The target is a DUF2247 family protein. Its binding site combines charged and aromatic side chains on helices with a largely hydrophobic loop.

Target sequence: MKLQPTPAQAMALLASGMLDVEAFPDIAAQWLADGMDSENLRMLAGADNEDPNDIRDLWTSTLKDLELQPIPLEERWPLIWAYELATWKAGERTKGQVLRDAVRYLREVEYEDRDADEAYDLWQLWDELSSNYYLPLRTDAEIWADVERYLHSFD

The starting design is an 85-residue helical minibinder: MSARRRRDLKFGIKRAEYHIDKIEFALDFYEGRIKYEVPSKEYELLKRAKKQGKADEYIKRLKAALKENQELLEALEKILEEEEQ

The predicted pose of the binder on its target:
Amino acid sequence: MKLQPTPAQAMALLASGMLDVEAFPDIAAQWLADGMDSENLRMLAGADNEDPNDIRDLWTSTLKDLELQPIPLEERWPLIWAYELATWKAGERTKGQVLRDAVRYLREVEYEDRDADEAYDLWQLWDELSSNYYLPLRTDAEIWADVERYLHSFD
Amino acid sequence: MSARRRRDLKFGIKRAEYHIDKIEFALDFYEGRIKYEVPSKEYELLKRAKKQGKADEYIKRLKAALKENQELLEALEKILEEEEQ
Repeated sequence: MKLQPTPAQAMALLASGMLDVEAFPDIAAQWLADGMDSENLRMLAGADNEDPNDIRDLWTSTLKDLELQPIPLEERWPLIWAYELATWKAGERTKGQVLRDAVRYLREVEYEDRDADEAYDLWQLWDELSSNYYLPLRTDAEIWADVERYLHSFD
Repeated sequence: MSARRRRDLKFGIKRAEYHIDKIEFALDFYEGRIKYEVPSKEYELLKRAKKQGKADEYIKRLKAALKENQELLEALEKILEEEEQ
């Protein structure tokens, strides 16, 4: 059973363009199991394989039922990072996926979240990898070892 | 043109500009135009590679990549301009 984001984590991922419609039914099923409830939540949890537009409509109605509020920019990254770490520790997300997600977050918020320290730390390692075709100052293996060491520093 | 395509073009332009700036800094270092220490991990790695005798190889790579990114930047800017209206 895959770890699902909490409501706050889901809202942060959504606001940052990091949560796709295909994830909504499984998230809803977990929120039901956690004790949340509404008619739209129950319908959403059973809506795997439905039309994406219908799933999005159910998601929107569910957020309204549960009175979930938008997450301001300064609160998004800590929530996303907690979820990324949890899924990495659970073996559900690779170090490469965590690296790409950090870069995606910064791009989606147009680098306006200056306090997303872990994302910038990972971005620097990604930048090294992406620059190696013209300036291979360290091997890819050395850089990937640093990515893994960085992630393990949060053990 | 779609809003998504316009945004993608703009990000590509900014990425090319970033690489150009990074390449120009490294060229300035290896060609002796930087006269003081820079407190960065990248600068220390540039010095290490120089001590390892890699400067001439890297200058060649950097000049080729500079040309490639300058051409990419110009092409992306032309596409963005031509698809305006």

All structures and binding effects described here are computed, not measured.

The binder's first helix lies against the target's Arg107, Trp123, Trp126 and Asp127 and reaches Tyr134 in the loop. Its second and third helices gather around that loop, from Tyr133 to Arg138. Each mutant is compared with the parent sequence, meaning the best design so far.

What does R61A do to the third helix, where the binder's Arg61 rests against the target's Tyr134 and Pro136? The mutant ranks lower, so arginine stays. Alanine only grazes Tyr134, and the binder's Arg15 loses a hydrogen bond to the target's Ser130. The long arginine side chain probably covers loop surface that a methyl group cannot reach.

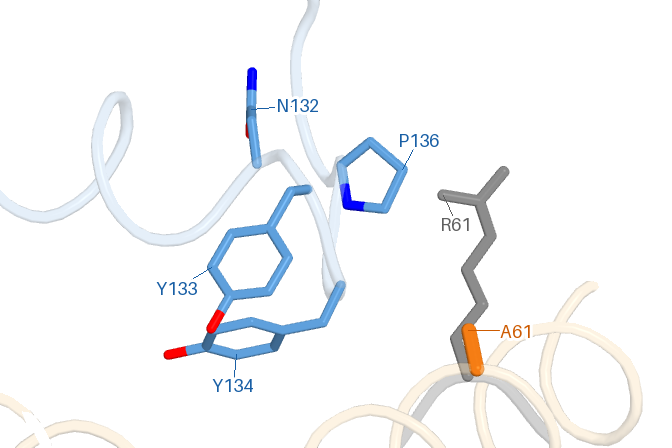
R61A beside the target's Tyr134 and Pro136, with the old side chain in gray, the new one in orange and target residues in blue. Here and below, any dashes link polar atoms that lie close in one sampled model; the discussion ignores those that don't recur across predictions.

How about I23S, which replaces a first-helix isoleucine in contact with the target's Tyr134? The ranking hardly moves, and the parent sequence is kept. Serine makes little contact with the ring, while the binder's Lys22 settles against the target's Ser131, perhaps compensating. The binder's Arg15 again loses its bond to Ser130, which suggests that this loss alone does not explain the R61A result.

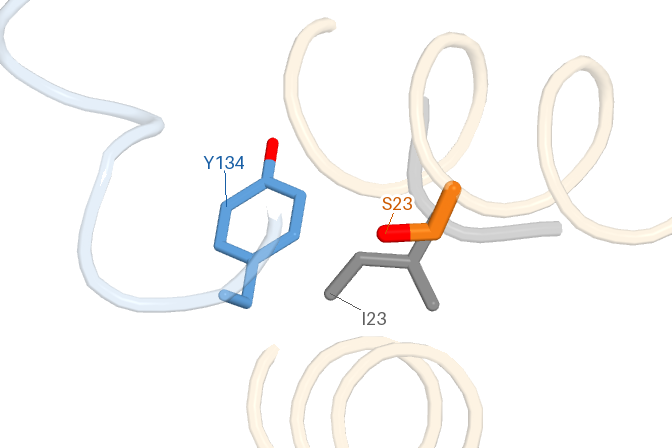
I23S next to the target's Tyr134.

What happens with Y30H, at a first-helix tyrosine that only brushes the target's Leu135 and Leu137? Predicted binding is far weaker, and the swap is dropped. The mutant cannot be placed reliably on the target. Such light contacts do not explain so large an effect, though tyrosine may help hold the binder's own helices in position.

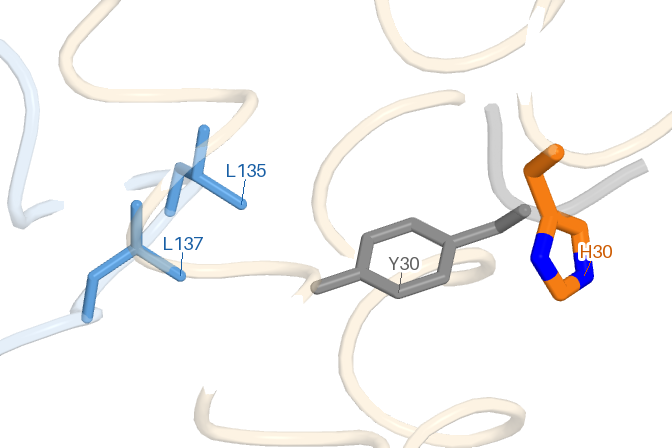
Y30H near the target's Leu135 and Leu137, with the mutant laid onto the parent's pose.

What comes of R4Q+N69F? The binder's Arg4 has no lasting contact with the target, while Asn69, on the third helix, hydrogen-bonds to the target's Tyr133. This mutant ranks higher and becomes the parent sequence. Gln4 also stays clear of the target, and Phe69 trades the hydrogen bond for contact with the target's Tyr134. The meeting of two aromatic rings is a plausible source of the gain, but neither swap is tested alone.

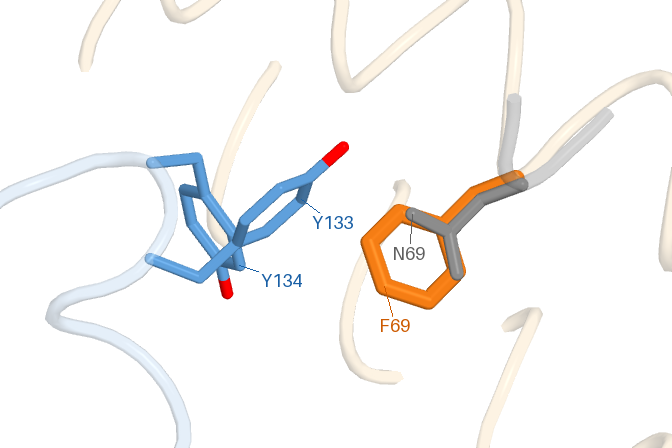
N69F with the target's Tyr133 and Tyr134.

Does K22R matter, given that the binder's Lys22 forms a salt bridge from the first helix to the target's Asp127? It ranks lower, and lysine remains. Arginine keeps the bridge and also hydrogen-bonds to the target's Ser131, so the contacts do not account for the drop. Its broader charged tip may fit this spot less comfortably.

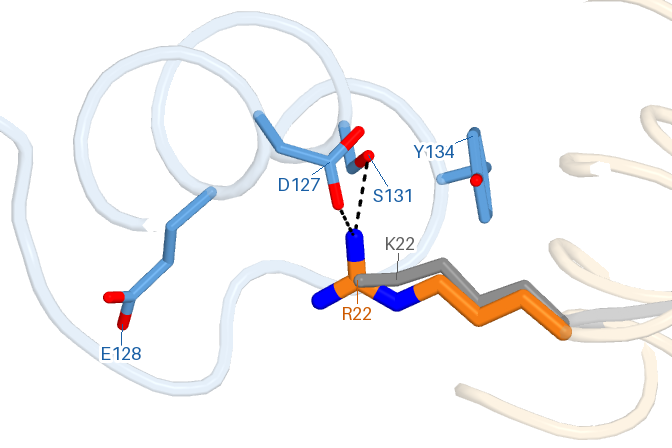
K22R among the target's Asp127, Glu128, Ser131 and Tyr134.

What about E42F, on the second helix, where glutamate just skims the target's Leu135 and Leu137? The mutant is predicted to bind more tightly, and the swap is carried forward. Phe42 sits against both leucines. A hydrophobic ring likely suits them better than a carboxylate, which is costly to pull out of water without a polar partner.

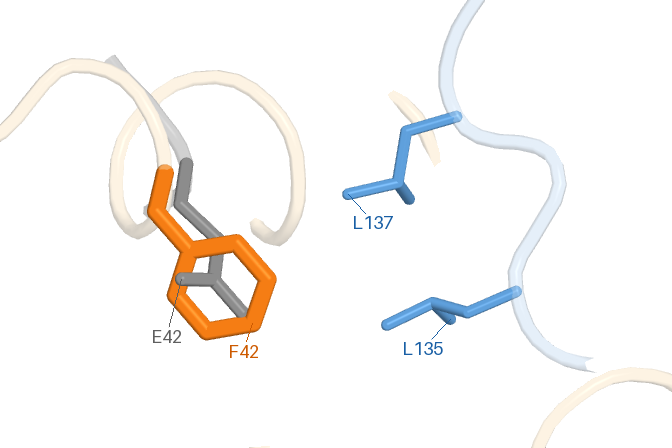
E42F beside the target's Leu135 and Leu137.

How does R7K fare, where the first helix's Arg7 pairs with the target's Glu108? It ranks about level with the parent sequence and is not adopted. Lysine forms the same salt bridge, so either positive side chain seems to serve here.

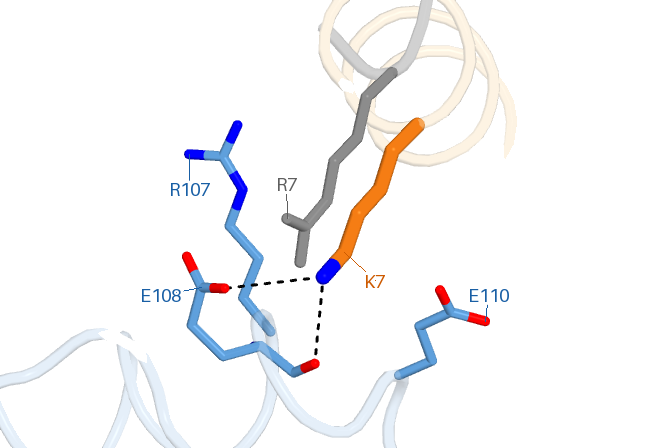
R7K with the target's Arg107, Glu108 and Glu110.

What follows from K22L, which replaces a lysine that now bonds to both Asp127 and Ser131 of the target? The mutant ranks far lower and is set aside. Leucine loses both polar links and leans on the target's Tyr134. Elsewhere, the binder's Phe11 and Lys14 gain contact with the target's Tyr111, and the binder's Arg15 bonds to Ser130, without rescuing the result. Taken with K22R, this suggests that positive charge matters most at position 22 and that lysine's shape matters too.

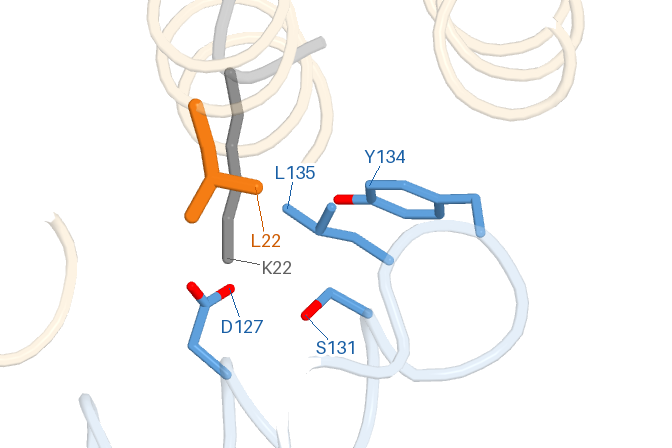
K22L among the target's Asp127, Ser131, Tyr134 and Leu135.

What does K22R+L45I bring? Besides changing that same lysine, it alters the second helix's Leu45, which lies against the target's Leu137 and Arg138. The ranking falls steeply, and the parent sequence stands. No dependable binding arrangement emerges, so there are no new contacts to read. K22R was already unfavorable in an earlier parent, and isoleucine's branch near the backbone may add a poor fit, but the two effects cannot be separated here.

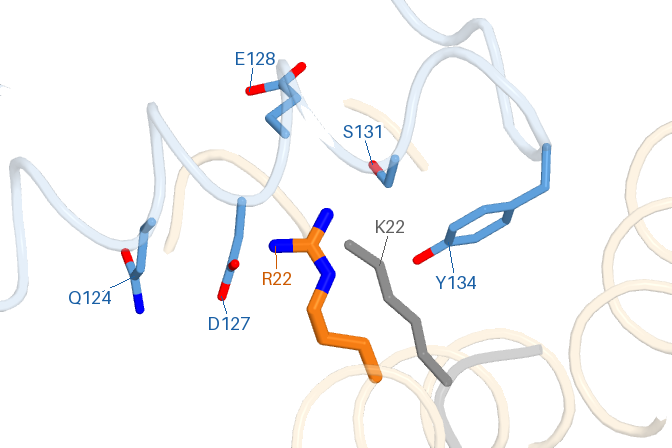
The K22R swap of this pair, near the target's Gln124, Asp127, Ser131 and Tyr134.

And L45F+E68N, which changes that leucine along with the third helix's Glu68, a hydrogen-bond partner of the target's Tyr133? This pair is predicted to bind far more weakly and is discarded. Asn68 keeps the hydrogen bond, while Phe45 meets the target's Leu135, Pro136 and Leu137 but leaves Arg138. The binder's Asp8 and Lys41 lose their salt bridges, and its Leu46 loses the target's Leu135. The larger ring may nudge the binder out of place, although E68N could share the blame.

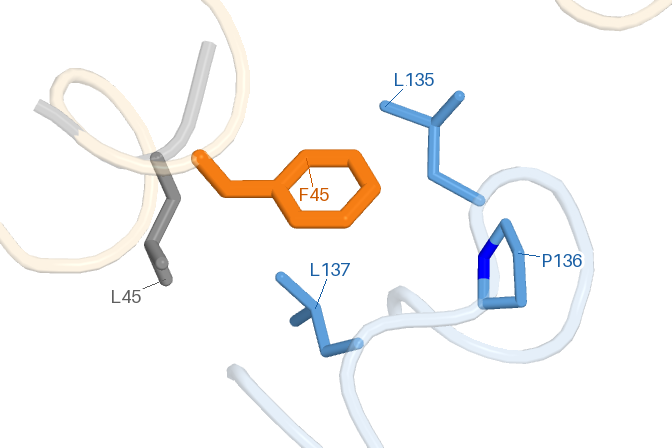
L45F at the target's Leu135, Pro136 and Leu137, with the old binder laid onto the new pose.

Where does D8E+L46F land? The first helix's Asp8 has a salt bridge to the target's Arg107, and the second helix's Leu46 touches the target's Leu135 and Leu137. The mutant ranks lower, so neither swap is kept. Glu8 fails to hold the bridge. Phe46 still reaches both leucines and the binder's Ala26 gains Leu135, but its Phe42 and Tyr58 each lose a leucine contact, and its Lys41 parts from the target's Asp146. Crowding around the loop is a possible cause, as are the lost charge pairs.

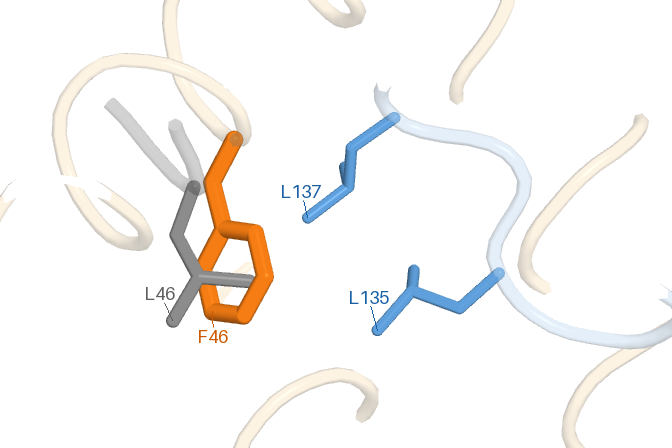
L46F beside the target's Leu135 and Leu137.

Does anything change with D21G, at a first-helix aspartate with no persistent target partner? Predicted binding stays much the same, and Asp21 is retained. Glycine makes no lasting contact either. It often destabilizes helices, but any such cost does not show in this ranking.

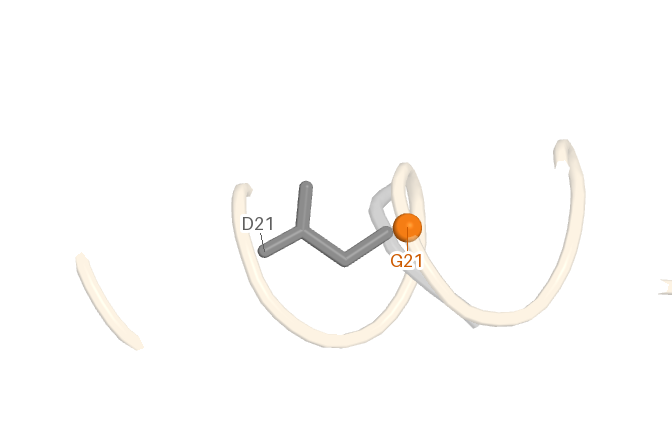
D21G, with no target residue near enough to be drawn.

What is the effect of R7K+D8F, at binder neighbors that form salt bridges with the target's Glu108 and Arg107, respectively? The mutant roughly ties with the parent sequence, which stays in place. Lys7 now scarcely reaches Glu108, and Phe8 finds no stable partner. Since both bridges fade without a clear penalty, they probably contribute little.

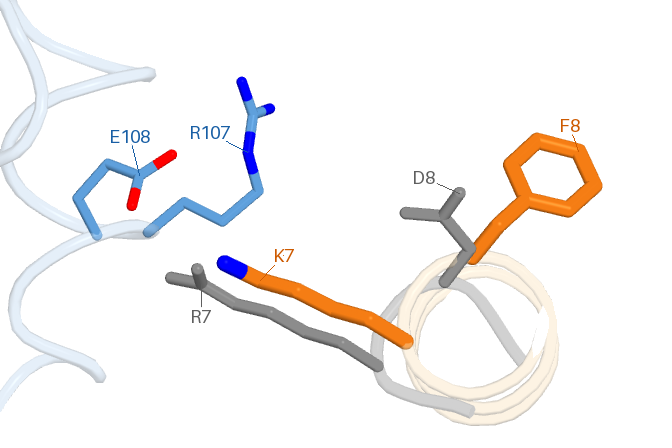
R7K+D8F opposite the target's Arg107 and Glu108.

How does H19R play out, where the first helix's histidine hydrogen-bonds to the target's Tyr134? It ranks higher, giving a new parent sequence. Arg19 lies against the target's Tyr134 and Asp127, forms a salt bridge with Asp127 and hydrogen-bonds to Ser130. Farther along the helix, the binder's Arg6 and Arg7 gain contacts with the target's Glu110. In exchange, the binder's Tyr18 and Lys22 give up hydrogen bonds, and its Leu46 loses the target's Leu135. Arginine's length and charge likely let it span the acidic helix and the aromatic loop.

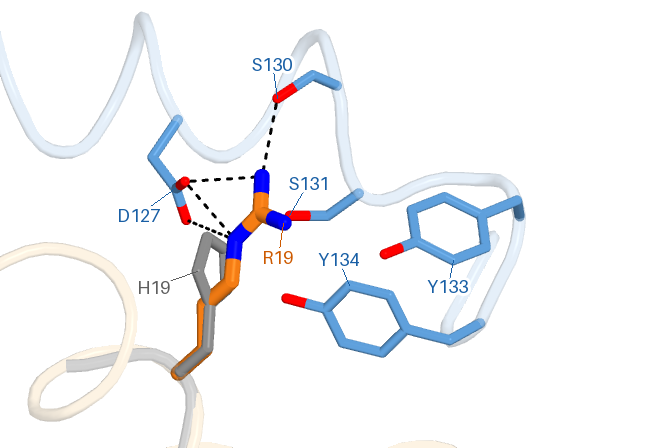
H19R among the target's Asp127, Ser130 and Tyr134, with the old binder laid onto the new pose.

What happens when R48E reverses a charge on the second helix? The binder's Arg48 hydrogen-bonds to the backbone of the target's Leu137 and pairs with its Glu142. The ranking is essentially unchanged, and arginine stays. Glu48 makes no sustained contact with the target. The lost bonds may be exposed enough that water replaces them at little cost.

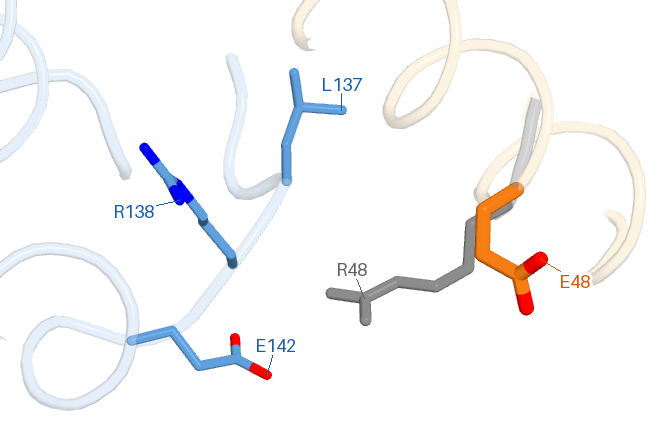
R48E near the target's Leu137, Arg138 and Glu142.

What about K41F, where a second-helix lysine pairs with the target's Asp146 but also sits near its positively charged Arg138 and Arg149? The mutant ranks about the same and is not taken up. Phe41 rests against Arg138. Losing the salt bridge may be balanced by the new contact and by relief from charge repulsion.

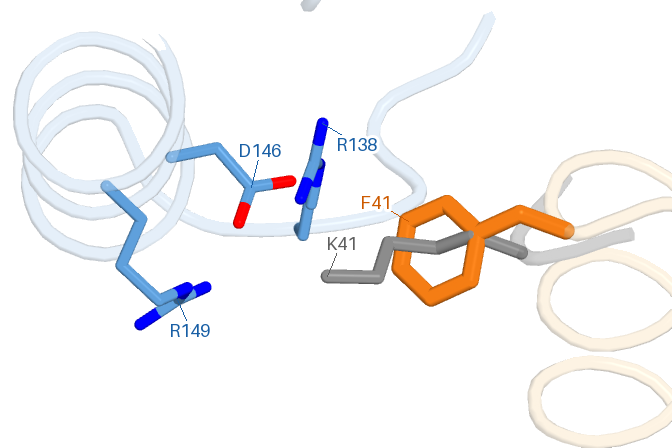
K41F with the target's Arg138, Asp146 and Arg149.

The best design overall carries R4Q+H19R+E42F+N69F. It ranks far higher than the starting design, and its interface is predicted with confidence.

Final sequence: MSAQRRRDLKFGIKRAEYRIDKIEFALDFYEGRIKYEVPSKFYELLKRAKKQGKADEYIKRLKAALKEFQELLEALEKILEEEEQ

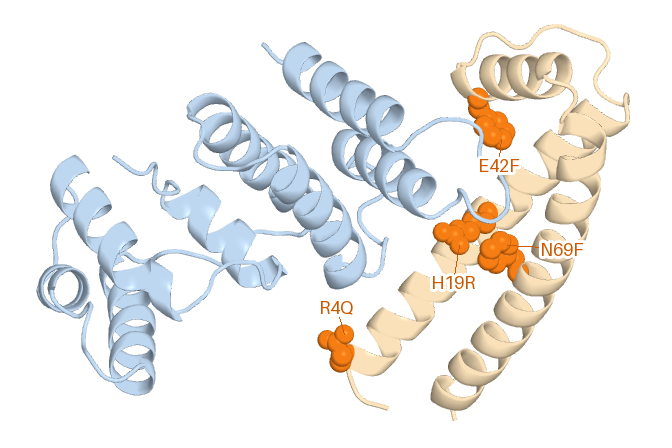
The final complex, with the target in pale blue, the binder in pale orange and side chains that differ from the start as orange spheres.

The predictions favor a binder that offers positive charge to the target's Asp127 and hydrophobic cover to its loop from Tyr134 to Leu137. On the binder's first helix, that means arginine at 19 and lysine at 22, with Phe11, Arg15 and Tyr18 lying against the target's tryptophans, though those three are untested. Around the loop, the favored binder has phenylalanine at 42 for the target's leucines and at 69 for Tyr134, the latter supported only together with R4Q. The binder's Leu45 and Leu46, with its untested Tyr58 and Leu62, complete that cover.

The predictions argue against replacing the binder's Lys22, especially with an uncharged residue such as leucine, and against histidine at 30 or alanine at 61. Leucine looks safest at 45 and 46, where every swap comes in a pair that ranks lower, so added bulk is no general recipe. The binder's salt bridges at 7, 8, 41 and 48 appear more negotiable, since each can be lost in at least one mutant with little change in predicted binding.